User: The target is a MarR family transcriptional regulator from Microbacteriaceae: MDTLPQVDALRGVSRSAFGQSYRLELMLAIARSEDGLCTLTELAQQTGVAMSSLQRPFQSLVDVGLISPVPDADSRYRYFLRNPSAAWTWAVELASAAQAR

The starting design is a 77-residue minibinder: MEELIEALIKRIEKVMKNDPAAAEEAKRAVDRAVRERNPFLLGYLAELHLGKEYGDEEFREIGEKIIKEAEKEKAKQ

Folding the sequences together gives this model.
């Protein structure tokens, strides 16, 4: 896959910025949501990262208020709503800087 | 239900007229909730975007009706 070197660069920047390898690409996937909604299952599919590897960075985003849970009886498919924040713009900037190096 | 969804969409457009990109995003979320038959999501979106700013109990009631229907559907699973 021609994207593997780009993915490695993103993960390097993610570790430097957040201490988490997958957080940057997770944030980029959330930022790209056209309706502001996401689920962990969709994000795993979009990134190609195992759901277990995304749980900690995903919870970090919830903990700081970047995404909020939508109440639901079935937590496996719970929707989260992206909250307005400069963090999404910063994630895009970090990704661009990583690729321009 | 169709008339209630139309009313929600019009209210989103009115509330968010100064931020058209956010309005379109919110409308896409409503469309998704309808396509997926997810009344919890639809009720949440109605309360999030409309109830606080306008004090519109009408939209809160819409969400409550939708949540009740969702509970019936989930009880079958």
């Amino acid at each position: 896959m021609d994207t593997l070197p780009q993915v490695d660069a993103l993960r390097g920047v993610s570790r430097s910025a957040f201490g988490q390898s997958y957080r940057l690409e997770l944030m980029l996937a959330i930022a790209r949501s056209e309706d502001g909604l996401c689920t962990l299952t969709e994000l795993a599919q979009q990134t190609g990262v195992a759901m277990s590897s995304l749980q900690r960075p995903f919870q970090s985003l919830v903990d700081v208020g970047l995404i909020s849970p939508v109440p639901d009886a079935d937590s496996r498919y719970r929707y989260f709503l992206r909250n307005p924040s400069a963090a999404w713009t910063w994630a895009v900037e970090l990704a661009s800087a990583a690729q321009a190096r | 239900m169709e008339e209630l969804i139309e009313a929600l969409i019009k209210r989103i457009e009115k509330v968010m007229k100064n931020d058209p990109a956010a309005a379109e995003e919110a409308k896409r979320a409503v469309d998704r909730a309808v396509r997926e038959r997810n009344p919890f999501l639809l009720g949440y979106l109605a309360e999030l975007h409309l109830g606080k700013e306008y004090g519109d109990e009408e939209f809160r009631e819409i969400g409550e009706k939708i949540i009740k229907e969702a509970e019936k559907e989930k009880a079958k699973q």

Where do they meet?

Expert: Every structure and effect described here comes from computational prediction, not measurement. Binder helix 2 faces a largely acidic patch. Its R28 lies against target E34 and D35, R32 forms salt bridges with D35 and E42, E25 pairs with R82, and both R32 and E36 hydrogen-bond to Y79. On binder helix 3, L41 and Y44 cover a more hydrophobic surface made of target L37, V70, P71, Y79 and L81.

User: With that design as the parent, what does Y44E/G51E do?

Expert: It is expected to reduce affinity, so the parent stays. Binder Y44 covers target V70, P71 and L81, whereas glutamate reaches only P71. A charge probably suits this nonpolar patch less than a ring does, though G51E, which makes no stable contact, may contribute.

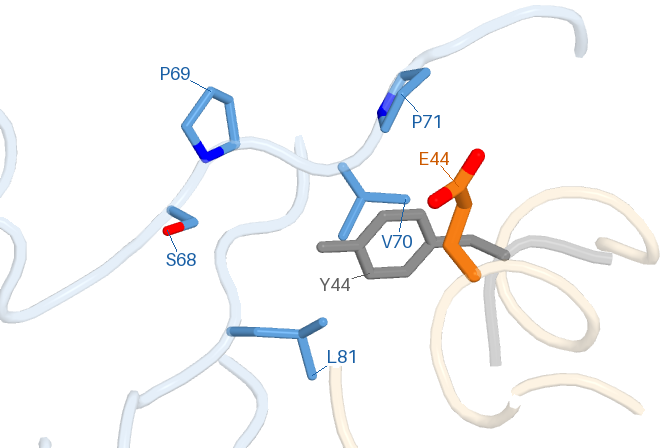
Y44E near target V70, P71 and L81, with the old side chain gray, the new one orange and target residues blue. Only one of the repeated predictions is pictured each time, with dashes for its possible hydrogen bonds; some don't hold up in repeat predictions, and the text doesn't count them.

User: What about R28W/L41K?

Expert: A large drop in affinity is predicted. In the parent, R28 hydrogen-bonds to the target's E34 backbone and L41 sits among target L37, V70 and Y79. The variant cannot be placed reliably. Burying lysine among those hydrophobic groups is a plausible cost, but the edits are not separated.

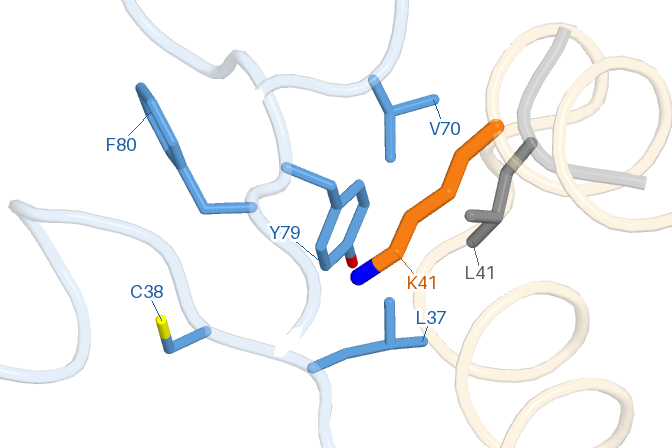
L41K overlaid on the parent's pose, beside target L37, V70 and Y79.

User: And E25D/R28N?

Expert: This step is expected to reduce affinity. The shorter side chains keep the salt bridge to target R82 and the hydrogen bond to E34, but binder position 25 stops resting against D35 and G36, and position 28 loses its packing with E34. Preserving the polar links alone seems insufficient.

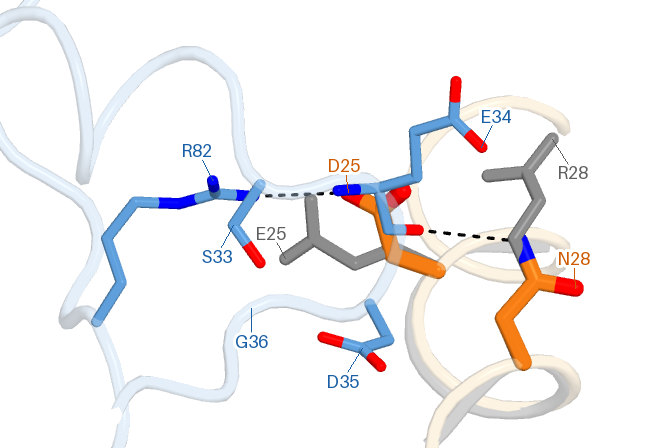
E25D/R28N with target E34, D35, G36 and R82.

User: How does R28L/H49K fare?

Expert: It is expected to enhance affinity and becomes the parent. Binder L28 still lies against target E34 and D35, without the hydrogen bond. Where H49 has no lasting contact, K49 reaches target L81 and hydrogen-bonds to the R82 backbone. Binder L48 and E53 also meet P71 and P84, respectively. Closer engagement of helix 3 may explain the gain, though neither edit is tested alone.

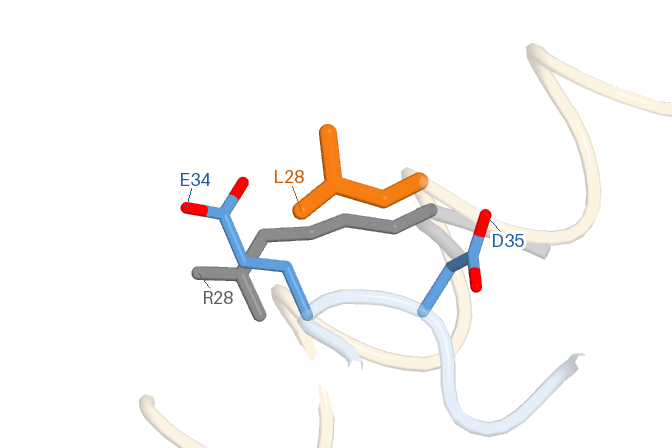
R28L beside target E34 and D35.

User: What happens with R32V/Y44I?

Expert: Predicted affinity falls sharply, and no dependable arrangement emerges. Valine cannot replace binder R32's salt bridges to target D35 and E42, and isoleucine lacks the broad ring that Y44 lays over V70 and P71. Either loss could matter.

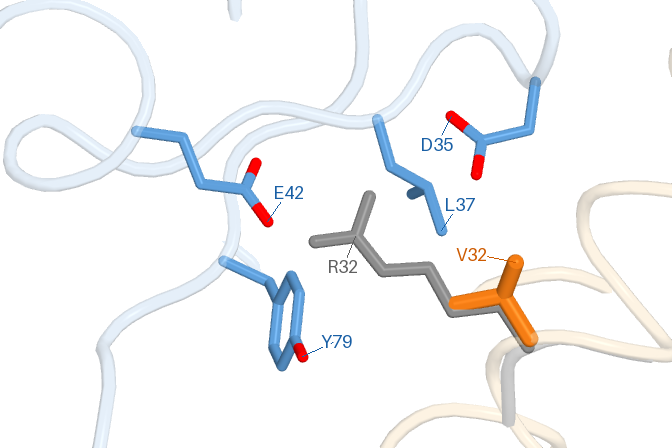
R32V overlaid on the parent's pose, near target D35, L37, E42 and Y79.

User: And L28K/E36F?

Expert: The pair is expected to reduce affinity greatly. Phenylalanine cannot make binder E36's hydrogen bond to target Y79. Lysine at 28 might seem suited to target E34 and D35, but the complex is too uncertain to show whether it reaches them.

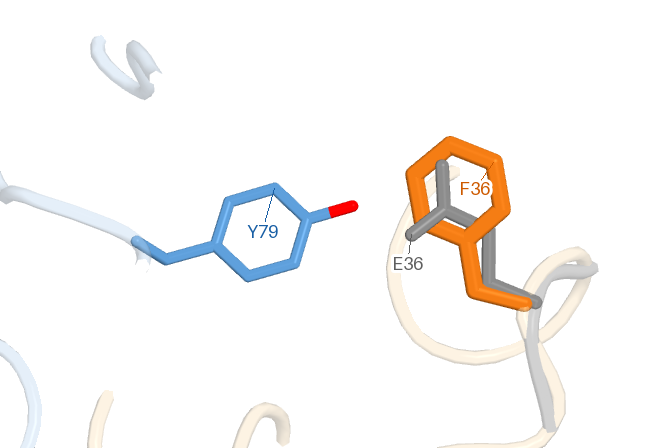
E36F overlaid on the parent's pose, beside target Y79.

User: What does D31E/E36P do?

Expert: Much weaker binding is predicted, with no trustworthy placement. Binder D31 has no stable target contact, while proline at 36 removes the hydrogen-bond partner of target Y79 and may distort helix 2. That makes E36P the likelier cause, by inference only.

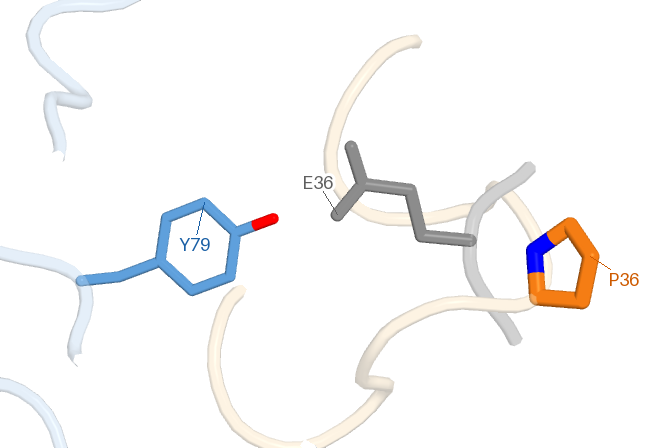
E36P beside target Y79.

User: How about N38I/K49L?

Expert: This is expected to reduce affinity substantially. In the binder's loop, N38 only grazes target Y79, whereas isoleucine contacts both S75 and Y79. Binder L49 keeps the contact with L81 but loses the hydrogen bond to R82. Lysine may offer more than nonpolar packing, or the loop may need asparagine for its shape.

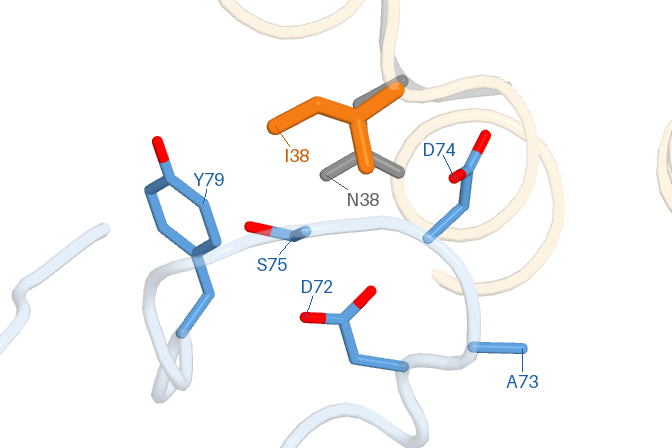
N38I near target D74, S75 and Y79.

User: And E25Q/R32Y?

Expert: A steep loss of affinity is expected. Both edits remove charges used in salt bridges, from binder E25 to target R82 and from binder R32 to target D35 and E42. Losing that complementarity is a reasonable explanation, although the new contacts cannot be modelled with confidence.

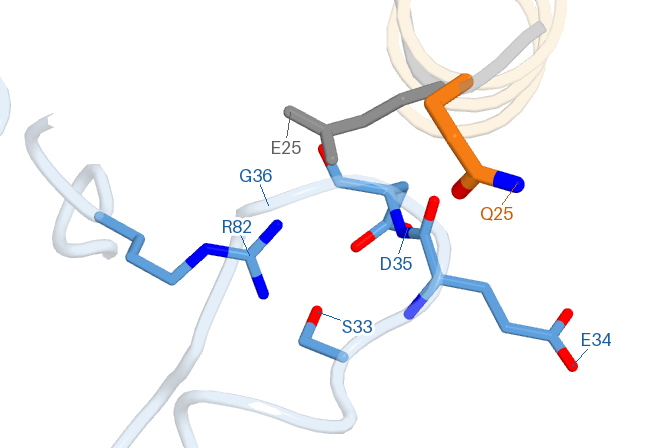
E25Q overlaid on the parent's pose, near target D35, G36 and R82.

User: What comes of K49T/E53I?

Expert: It is expected to reduce affinity markedly. Binder T49 still touches target L81 but makes no hydrogen bond to R82, and I53 loses the contact with P84. Binder Y44 also slips off V70. These short, branched side chains may lack the necessary reach.

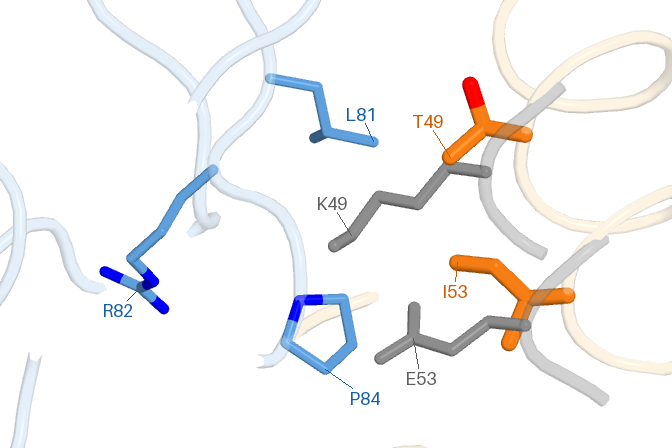
K49T/E53I with target L81, R82 and P84.

User: What about E53R/E69V?

Expert: Predicted affinity rises, and both edits join the parent. Binder R53 keeps the contact with target P84 and hydrogen-bonds to the R82 backbone, while binder K49 gives up its own bond there. Removing a negative charge near a backbone carbonyl may help. Binder position 69, on helix 4, has no lasting contact before or after, but an indirect contribution remains possible.

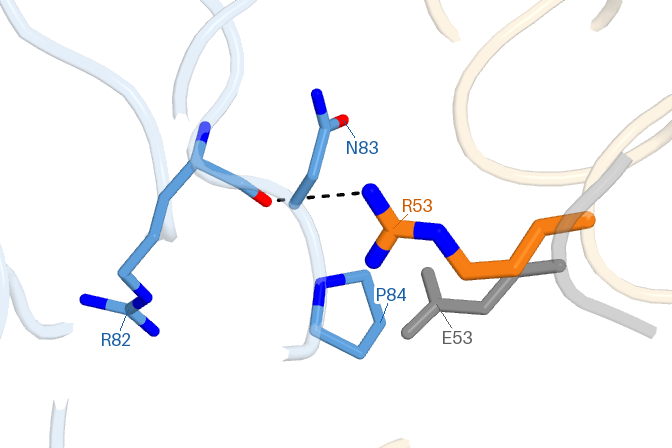
E53R beside target R82, N83 and P84.

User: What is the effect of A29K/L41W?

Expert: It is expected to reduce affinity severely, leaving no reliable placement. Binder A29, on helix 2, only brushes target D35 and L37, and binder L41 fits among target L37, V70 and Y79. Both replacements are much larger, so crowding is plausible.

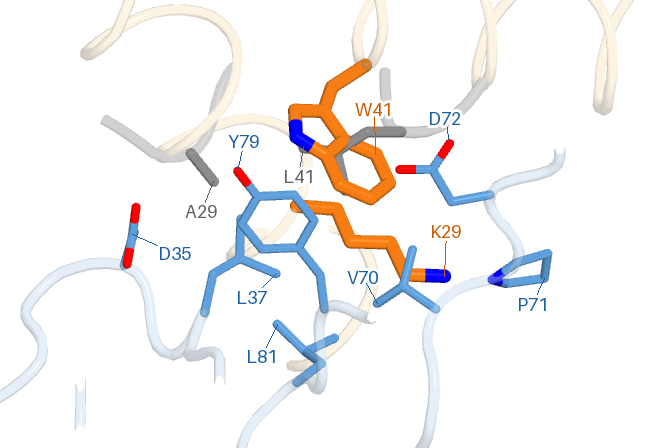
A29K/L41W near target D35, L37, V70 and Y79.

User: And L41I/R53M?

Expert: Affinity is expected to stay about the same, so the parent is kept. Binder I41 holds target L37 and Y79 but loses V70, and binder M53 retains P84 without the hydrogen bond to R82. New contacts from binder A29 and R32 to target L37 may compensate. The backbone bond looks dispensable here, and the hydrophobic patch seems to tolerate another nonpolar side chain of leucine's size at position 41.

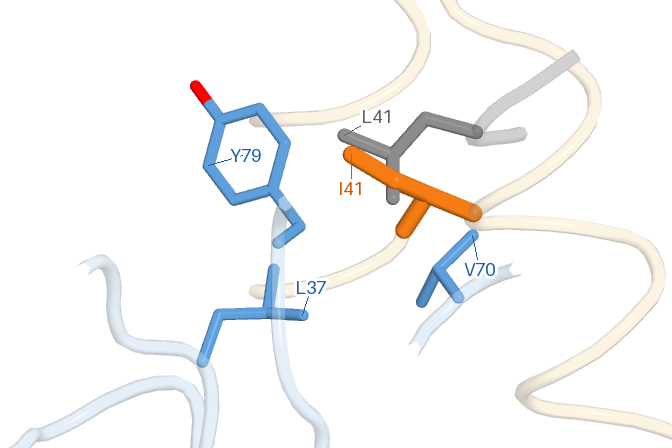
L41I among target L37, V70 and Y79.

User: What does E24R/L45I do?

Expert: This step is expected to enhance affinity and gives the new parent. Binder E24, on helix 2, has no stable contact, but arginine forms a salt bridge with target E34. On helix 3, I45 only skims target L37, which L45 rests against, and binder L41 loses L37 too. The new charge pair is the likelier benefit, though it is not isolated.

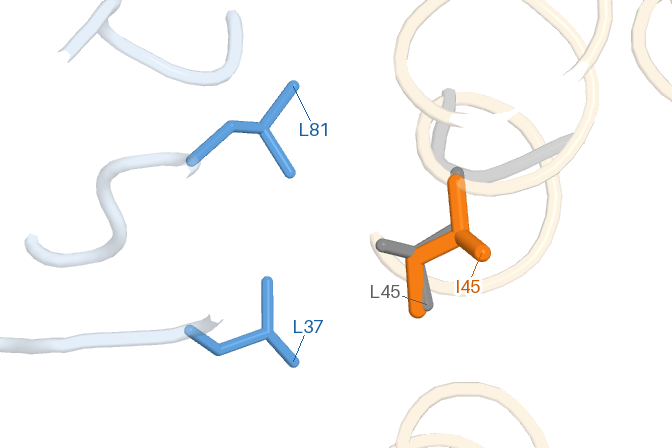
L45I near target L37 and L81.

User: And E25Q/D31E?

Expert: Weaker binding is predicted. Binder Q25 stays against target D35 but loses G36 and the salt bridge to R82, and binder R53 loses its hydrogen bond to R82. Position 31 still makes no lasting contact, which points tentatively to the missing charge at 25.

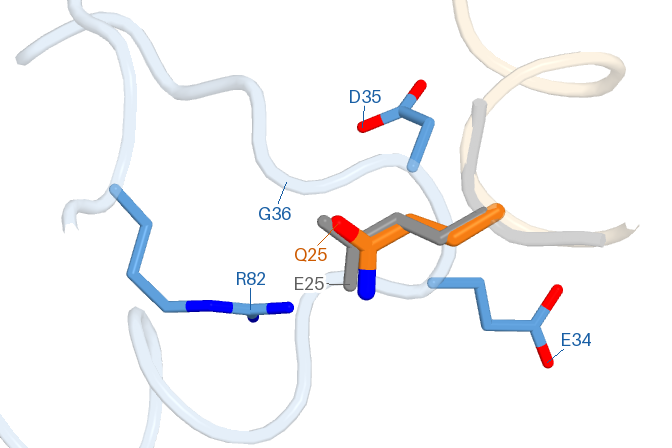
E25Q with target E34, D35, G36 and R82.

User: How about E25Q/K49N?

Expert: It is expected to reduce affinity greatly. Binder Q25 keeps its packing but trades the salt bridge with target R82 for a hydrogen bond. Binder N49 still touches L81, while binder K74 loses its packing against target D74. The larger drop than in the previous step suggests that lysine at 49 matters, though the contacts do not fully explain why.

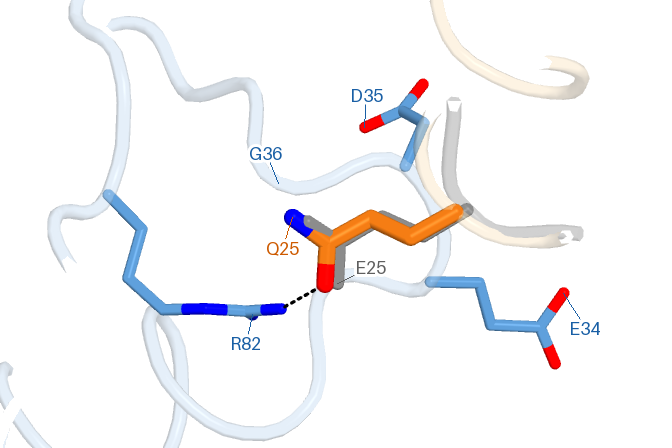
E25Q beside target D35, G36 and R82.

User: Which design is best overall?

Expert: The one carrying E24R/R28L/L45I/H49K/E53R/E69V, which has a confidently modelled interface and is predicted to bind far better than the start: MEELIEALIKRIEKVMKNDPAAAREAKLAVDRAVRERNPFLLGYIAELKLGKRYGDEEFREIGEKIIKVAEKEKAKQ

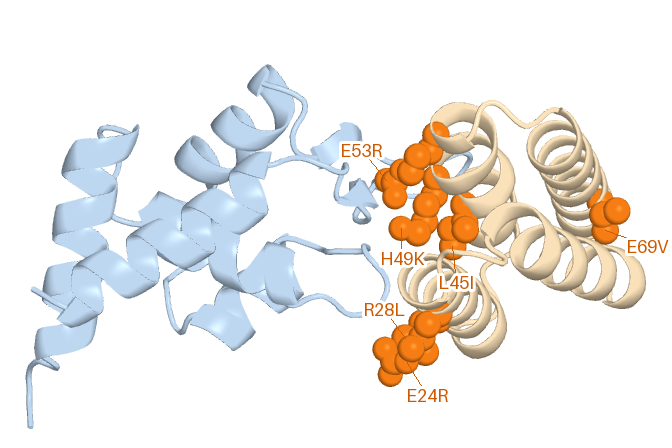
The final complex, with the target pale blue, the binder pale orange and side chains that differ from the start as orange spheres.

User: What does this target want from a binder?

Expert: The predictions favor matched charges on binder helix 2: arginine at 24 for target E34, arginine at 32 for D35 and E42, and glutamate at 25 for R82. Leucine at 28 supplies packing, and glutamate at 36 hydrogen-bonds to Y79.

On helix 3, they favor a medium-sized hydrophobic residue at 41 and tyrosine at 44 over target V70, P71 and Y79, with lysine at 49 and a long side chain such as arginine at 53 reaching L81, R82 and P84.

They disfavor variants that neutralize 25 or 32, remove the hydrogen-bonding group at 36, put charge or bulk at 41, replace the ring at 44, or shorten the lysine at 49. Because the edits come in pairs, each single-position preference remains an inference.